Engineer: The target is the RCK C-terminal domain of the Trk system potassium uptake protein TrkA from Halomonas elongata: VNVHSLRRGAAEAIEAIAHGDTQSSKVVGRAIGDIDLPSGTTIGAVVRGKEVLIAHDDVVVESGDHVILFVIDKRRIRDVERLFQV

The starting nanobody, numbered sequentially: QVQLVESGGGLVRTGGSLRLSCAASGSVSNFKTMKWYRQAPGLQREWIATIARRSKNEYASSVEGRFTGSRENEETVYLYLNNLEPEDTAVYYCEVYVGEDAEDYWGQGTQVTVSS

Modelled complex:
Amino acid sequence: VNVHSLRRGAAEAIEAIAHGDTQSSKVVGRAIGDIDLPSGTTIGAVVRGKEVLIAHDDVVVESGDHVILFVIDKRRIRDVERLFQV
Amino acid sequence: QVQLVESGGGLVRTGGSLRLSCAASGSVSNFKTMKWYRQAPGLQREWIATIARRSKNEYASSVEGRFTGSRENEETVYLYLNNLEPEDTAVYYCEVYVGEDAEDYWGQGTQVTVSS
Repeated sequence: VNVHSLRRGAAEAIEAIAHGDTQSSKVVGRAIGDIDLPSGTTIGAVVRGKEVLIAHDDVVVESGDHVILFVIDKRRIRDVERLFQV
Repeated sequence: QVQLVESGGGLVRTGGSLRLSCAASGSVSNFKTMKWYRQAPGLQREWIATIARRSKNEYASSVEGRFTGSRENEETVYLYLNNLEPEDTAVYYCEVYVGEDAEDYWGQGTQVTVSS
């Protein structure tokens, strides 16, 4: 998980890589609208190979995707890490 | 806190059908997906289904075509068990992950017994 602070620490941008399959992962195979995110957390984009997909609820996360999230409470970064662990 | 209660289990003959339900209660957030597992005597707990709102529902190969899940409302998911076989005898559990809590929650289980 890569983290970048925004607006002097008002929010964090997080890059997380989805690993695993639909059984082992809480995110792989799920539409963004079906992912149970921590409070104050949203997915903004999915980077897949050379393409960037603007996040909307019907985009399905695939293994290997780089998911870009925004978190307004940095204490939730650990929860994002756990969400993406297999 | 989310509390999960499974119901609808029972004794049924081979070829029969049951409808299980999982009702969630609690205060903090809606769950978006629910997984179903079962555990037969002497075996490890086995994933059998994932029921989602937007994504295609997924099923283990052992039950695909016979079991169908559907979300009734924000709190309740049904799992329809059709064409049951004695090998389907198990305790059936529902499980959700709640992102706000960063925790998995499990129901107590409901017994399904299929007689030959």

Analyst: All structures and binding outcomes here are predictions, with no experimental measurements behind them.

Engineer: The first mutant swaps binder Glu58→Asp and Asp101→Gly. Glu58 hydrogen-bonds to target Thr22, while Asp101 has no steady contact. True or false: mutant and starting sequence bind about equally?

Analyst: False; the mutant is predicted to bind better and becomes the parent sequence. Binder Asp58 forms a salt bridge with target Arg30, and the Gly101 backbone hydrogen-bonds to target Asp79. Either the new charge pair or removing an acid near Asp79 could help.

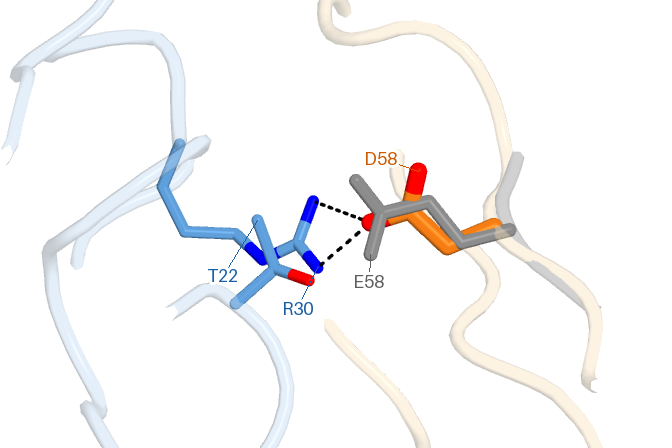
Glu58→Asp beside target Thr22 and Arg30, with the old side chain gray, the new one orange and target residues blue. Throughout, dashed lines are the polar contacts of just the one model drawn; a bond that most other predictions lack is treated as absent in the text.

Engineer: What affinity change is expected from Glu100→Gln with Ala102→Ser? In CDR3, Glu100 bonds to target Ser39 and pairs with Arg76, while Ala102 rests on target Arg82.

Analyst: A large predicted decrease. Gln100 keeps the Ser39 bonds but cannot form the salt bridge, and Ser102 only grazes Arg82. Either loss may be responsible.

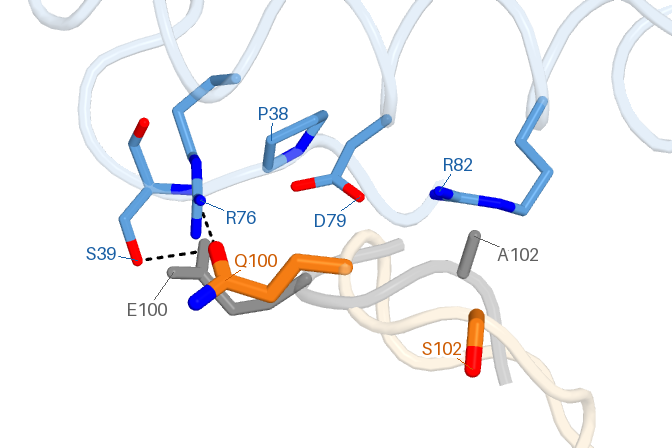
Glu100→Gln and Ala102→Ser near target Ser39, Arg76 and Arg82.

Engineer: Predict how Lys32→Asn with Tyr97→Gln affects engagement. Lys32 in CDR1 lies against target Asp34, and Tyr97 in CDR3 against target Lys26 and Leu83.

Analyst: Much weaker engagement is expected. No reliable binding arrangement emerges, so there are no new contacts to explain why.

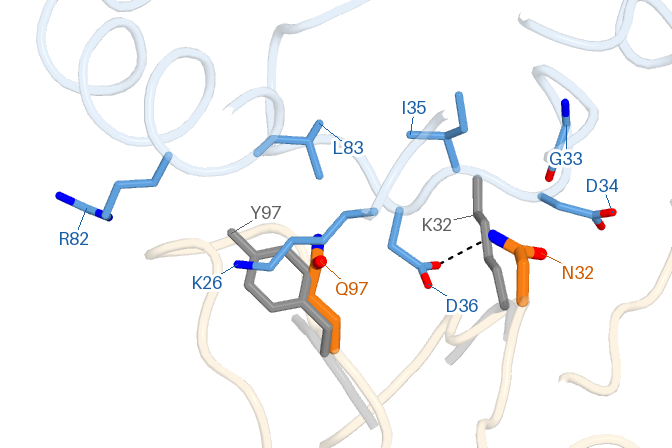
Lys32→Asn and Tyr97→Gln with target Lys26, Asp34 and Leu83.

Engineer: Take Arg53→Trp and Ser55→Ala in CDR2. Both old residues bond to target Asp34 through their backbones, and the Ser55 hydroxyl bonds to target Ala31 and Asp34. Is it true that binding stays about equal?

Analyst: No, predicted binding is far worse. The backbone bonds survive, but the hydroxyl's bonds vanish, as does binder Asp58's salt bridge. Losing the hydroxyl plausibly hurts, though the tryptophan may contribute.

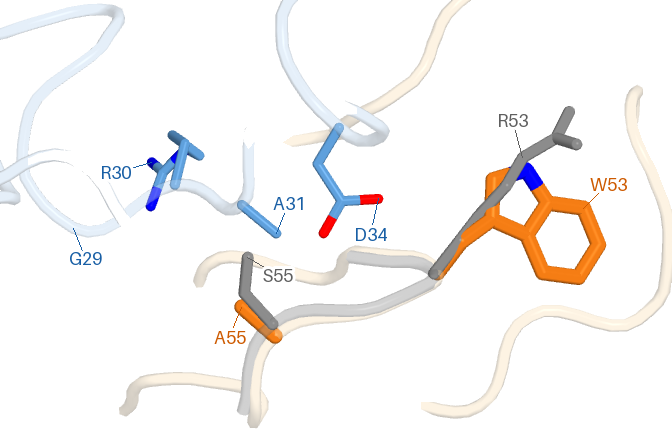
Ser55→Ala and Arg53→Trp near target Arg30, Ala31 and Asp34.

Engineer: How should affinity change with Ala52→Arg and Tyr97→Trp? Ala52 touches target Asp34, and Tyr97 sits against target Lys26 and Leu83.

Analyst: It is predicted to fall sharply. Trp97 adds contact with target Arg82, but Arg52 puts positive charge beside target Arg30, which loses its salt bridge to binder Asp58. Repulsion is a likely contributor.

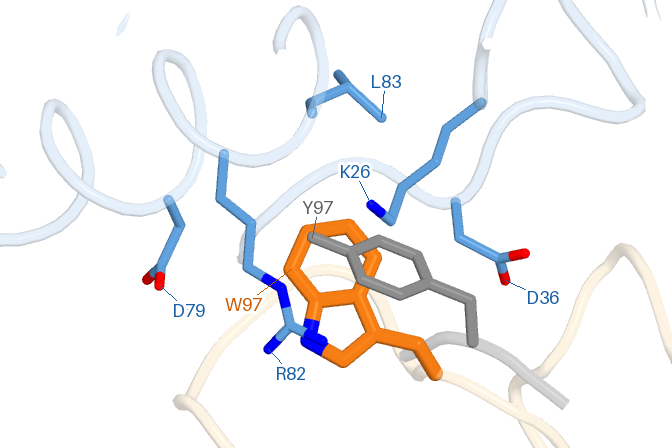
Tyr97→Trp near target Lys26, Arg82 and Leu83.

Engineer: What happens to engagement with Ala52→Ser and Arg53→Lys? Both old residues meet target Asp34, Arg53 through its backbone.

Analyst: It is predicted to strengthen, and this becomes the parent sequence. Ser52 still touches Asp34 and adds a hydrogen bond to target Arg30, while Lys53 keeps the backbone bond. A small hydroxyl seems suited to this charged spot, although neither swap is tested alone.

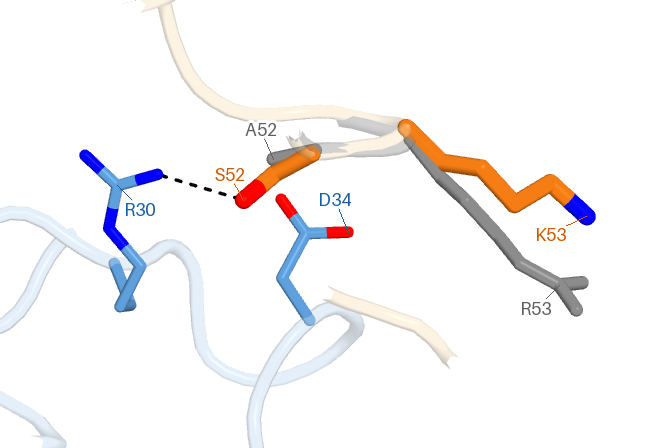
Ala52→Ser and Arg53→Lys beside target Arg30 and Asp34.

Engineer: Tyr97→Asn alone replaces the ring lying against target Lys26 and Leu83. True or false: it binds about as well as the parent sequence?

Analyst: False; modelled binding is far worse. Asn97 reaches Lys26 but not Leu83. A short polar group probably cannot replace the ring's broad hydrophobic surface.

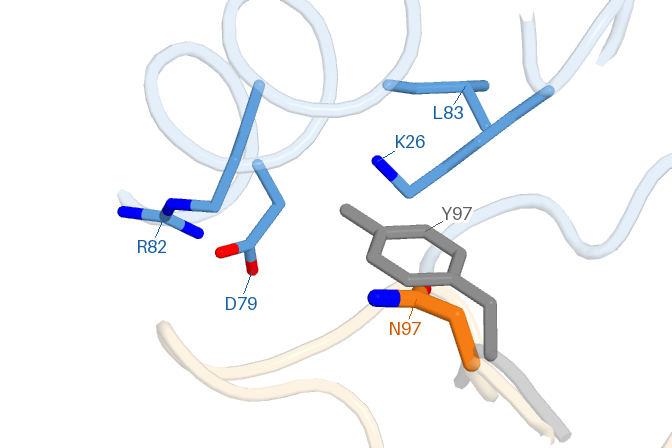
Tyr97→Asn with target Lys26 and Leu83.

Engineer: And the expected affinity change for Tyr97→Asp, replacing the same ring at the same contacts?

Analyst: A large computed decrease. Asp97 gains a salt bridge with target Lys26 but leaves Leu83, and binder Ala102 loses target Arg82. A charge pair apparently does not repay the lost packing.

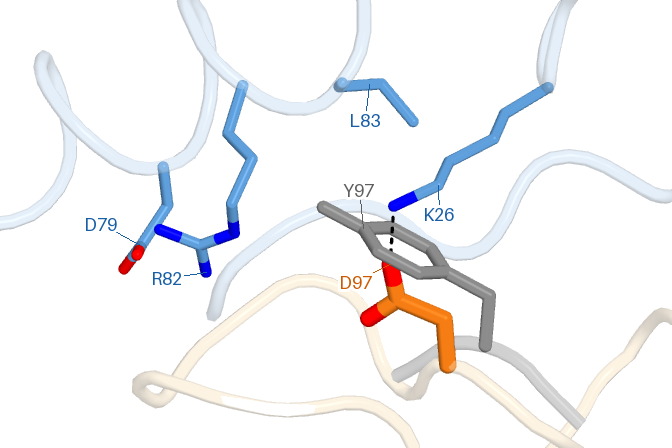
Tyr97→Asp with target Lys26, Arg82 and Leu83.

Engineer: Predict the consequence of Lys35→Arg with Ser52→Arg. Lys35 bonds to the backbone of target Gln23, and Ser52 to target Arg30.

Analyst: Engagement is expected to be much weaker. Arg35 bonds to the backbone of target Ser25 instead, and the serine's bond is gone. Both new arginines sit near Arg30, which again suggests repulsion.

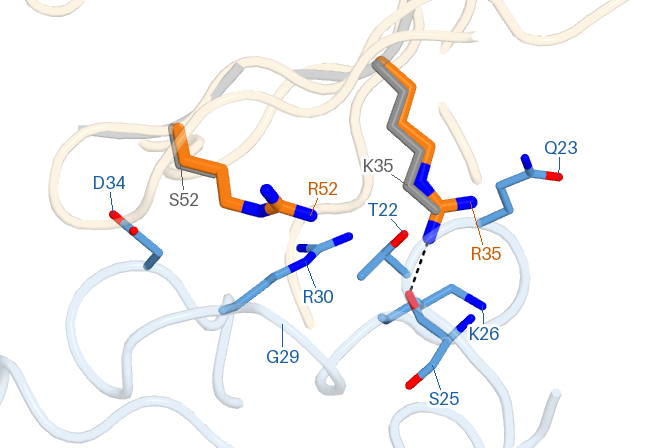
Lys35→Arg and Ser52→Arg near target Gln23, Ser25 and Arg30.

Engineer: Consider Thr50→Ile with Lys56→Asp in CDR2. Thr50 leans on target Arg30, and the Lys56 backbone bonds to it. Would a claim of roughly equal binding hold?

Analyst: No, the mutant is predicted to bind far worse. Ile50 touches target Thr22 as well as Arg30, and Asp56 keeps the backbone bond. Bonds to target Asp36 rearrange, but the contacts offer no clear explanation.

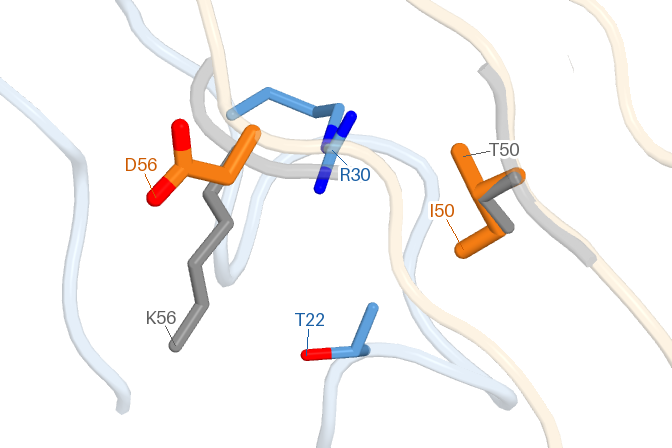
Thr50→Ile and Lys56→Asp beside target Thr22 and Arg30.

Engineer: Which way should affinity move with Thr50→Asn and Arg54→Asn? Thr50 touches target Arg30, and Arg54 forms salt bridges with the target's Asp57 and Asp58.

Analyst: Down, in the prediction. Asn50 bonds to the backbone of target Thr22 and Asn54 to target Asp34, but both salt bridges disappear. Neutral hydrogen bonds may be a poor exchange beside this acidic patch.

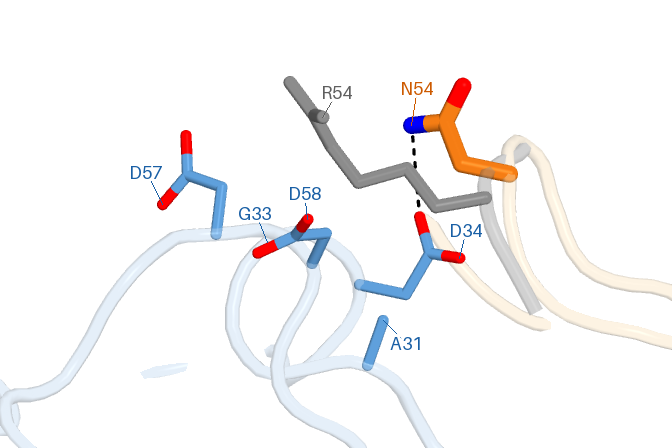
Arg54→Asn near target Asp34, Asp57 and Asp58.

Engineer: What do Ser52→Leu and Glu100→Ser mean for engagement? Ser52 bonds to target Arg30, and Glu100 to target Ser39 and Arg76.

Analyst: A large predicted weakening. Leu52 touches target Arg30 and Asp34 without a hydrogen bond, and Ser100 merely brushes the glutamate's partners. Both sites lose polar interactions, and either could account for the drop.

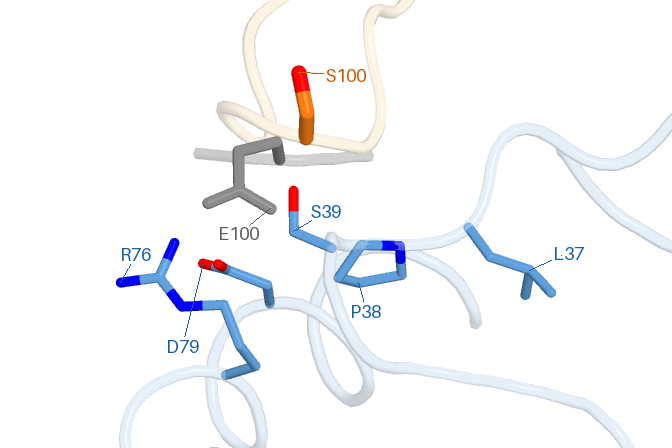
Glu100→Ser near target Pro38, Ser39 and Arg76.

Engineer: Ser55→Glu changes a residue that touches target Arg30 and bonds to target Ala31 and Asp34. True or false: binding is about unchanged?

Analyst: False; computed binding is far worse. Glu55 retains only the backbone bond to Asp34. This lone swap shows that the position matters, probably because a small hydroxyl donates bonds where a longer acid cannot.

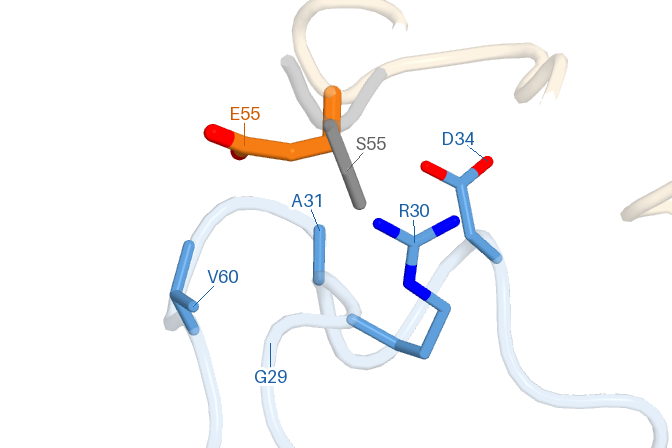
Ser55→Glu beside target Arg30, Ala31 and Asp34.

Engineer: What affinity change do you expect from Ser55→Asp with Tyr97→Phe? The serine bonds to target Ala31 and Asp34, and the tyrosine meets target Lys26 and Leu83.

Analyst: A steep predicted decrease. Phe97 keeps both contacts, while Asp55 keeps a bond to Ala31 but brings negative charge next to Asp34. Repulsion seems likely, though a cost from losing the tyrosine hydroxyl cannot be excluded.

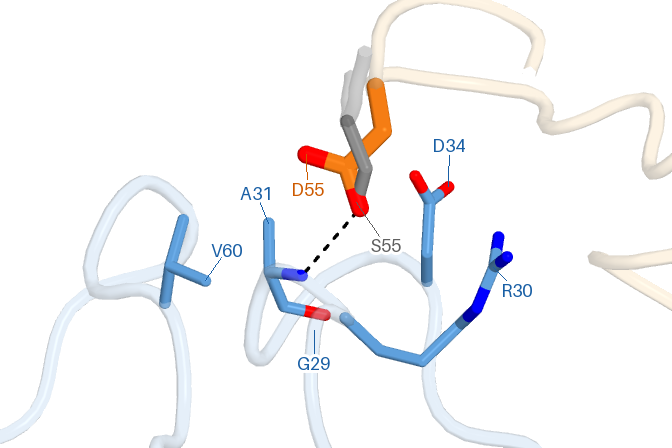
Ser55→Asp beside target Arg30, Ala31 and Asp34.

Engineer: Predict engagement for Lys53→Val with Glu100→Trp. The Lys53 backbone bonds to target Asp34, and Glu100 holds target Ser39 and Arg76.

Analyst: Much weaker, as modelled. Val53 preserves the backbone bond, but Trp100 makes only glancing contact, and binder Gly101 loses its bond to target Asp79. Bulk appears to be no substitute for the glutamate's polar interactions.

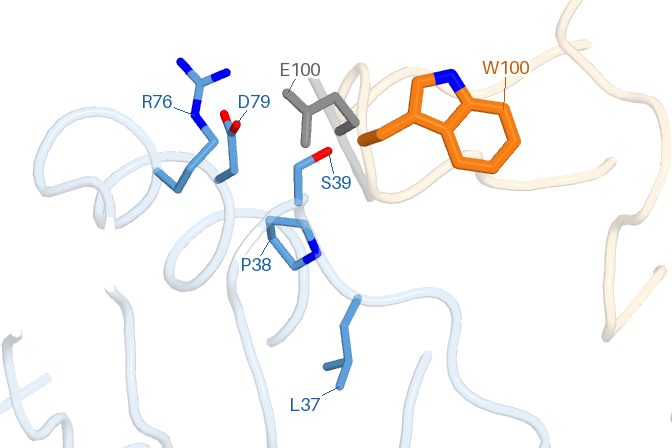
Glu100→Trp near target Ser39, Arg76 and Asp79.

Engineer: Val28→Ile alters a CDR1 residue with no steady target contact. True or false: mutant and parent sequence bind about equally?

Analyst: False; the mutant is predicted to bind better and becomes the parent sequence. Ile28 has no steady contact either, but binder Gly99 gains a backbone-to-backbone bond with target Asp36. The effect may be indirect, through loop shape, though the contacts do not establish that.

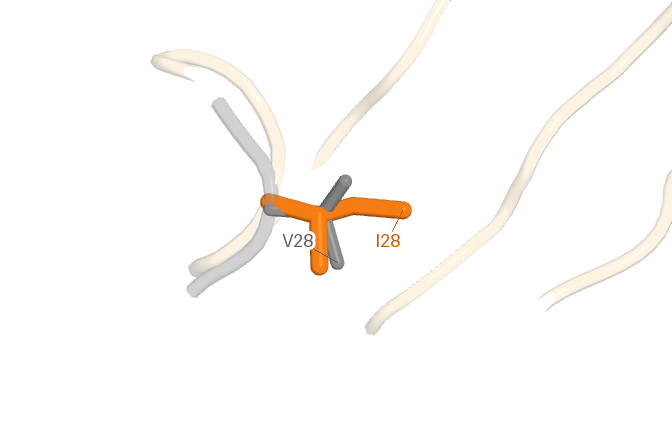
Val28→Ile, with no target residue close enough to be drawn.

Engineer: What is expected for affinity with Arg54→Tyr and Glu100→Gly? Arg54 pairs with the target's Asp57 and Asp58, and Glu100 with target Arg76.

Analyst: A large decrease is predicted. Tyr54 packs broadly and hydrogen-bonds to target Asp57, while the Gly100 backbone bonds to target Asp36 and Leu37. The salt bridges at both positions are lost, which probably outweighs those gains.

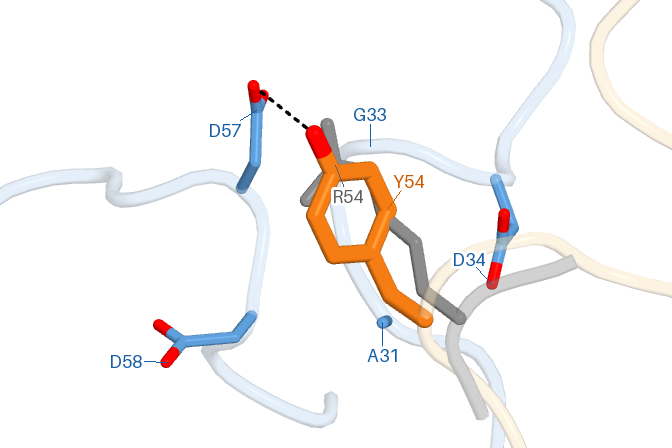
Arg54→Tyr near target Asp34, Asp57 and Asp58.

Engineer: How does engagement respond to Thr50→Trp with Lys53→Ala? Thr50 rests against target Arg30, and the Lys53 backbone bonds to target Asp34.

Analyst: It is predicted to weaken greatly. Trp50 reaches target Lys26 as well as Arg30, but Ala53 hardly meets Asp34, and binder Thr33 and Lys35 lose bonds to the target backbone. The large ring may displace its neighbours, though the swaps cannot be separated.

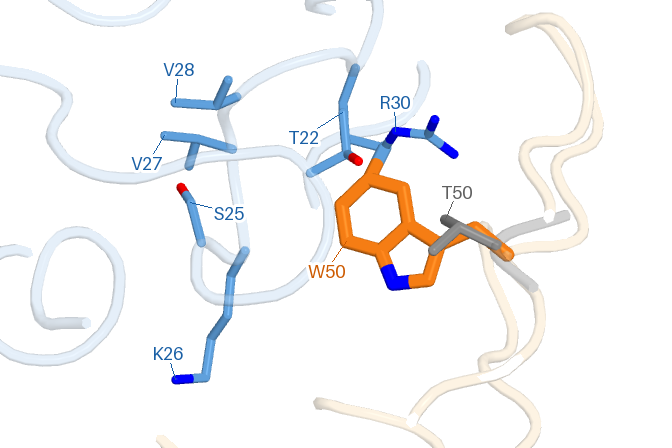
Thr50→Trp near target Ser25, Lys26 and Arg30.

Engineer: Which design is best overall?

Analyst: The one carrying Val28→Ile, Ala52→Ser, Arg53→Lys, Glu58→Asp and Asp101→Gly. It has a confidently modelled interface and is predicted to bind far better than the start: QVQLVESGGGLVRTGGSLRLSCAASGSISNFKTMKWYRQAPGLQREWIATISKRSKNDYASSVEGRFTGSRENEETVYLYLNNLEPEDTAVYYCEVYVGEGAEDYWGQGTQVTVSS

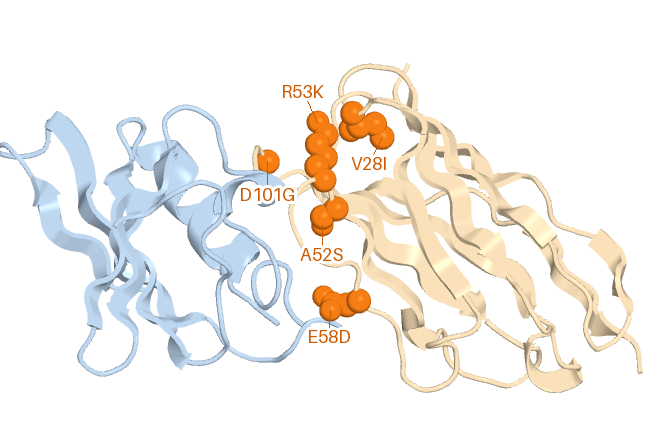
The final complex, with the target pale blue, the binder pale orange and side chains that differ from the start as orange spheres.

Engineer: What does this target want from a binder?

Analyst: Around target Arg30 and Asp34, the predictions favor small hydroxyl side chains at binder positions 50, 52 and 55, with aspartate at 58 to pair with the arginine. They also favor binder Arg54 facing the target's Asp57 and Asp58, and binder Glu100 facing target Ser39 and Arg76. Most of this rests on paired swaps, as does the case for binder Gly101. Single swaps support binder Ser55, Ile28 away from the contact surface, and the aromatic Tyr97 against target Lys26 and Leu83.

The predictions disfavor added arginines near target Arg30, acids at binder position 55, bulk at 50 or 52, small polar residues at 97, and giving up the salt bridges at 54 and 100.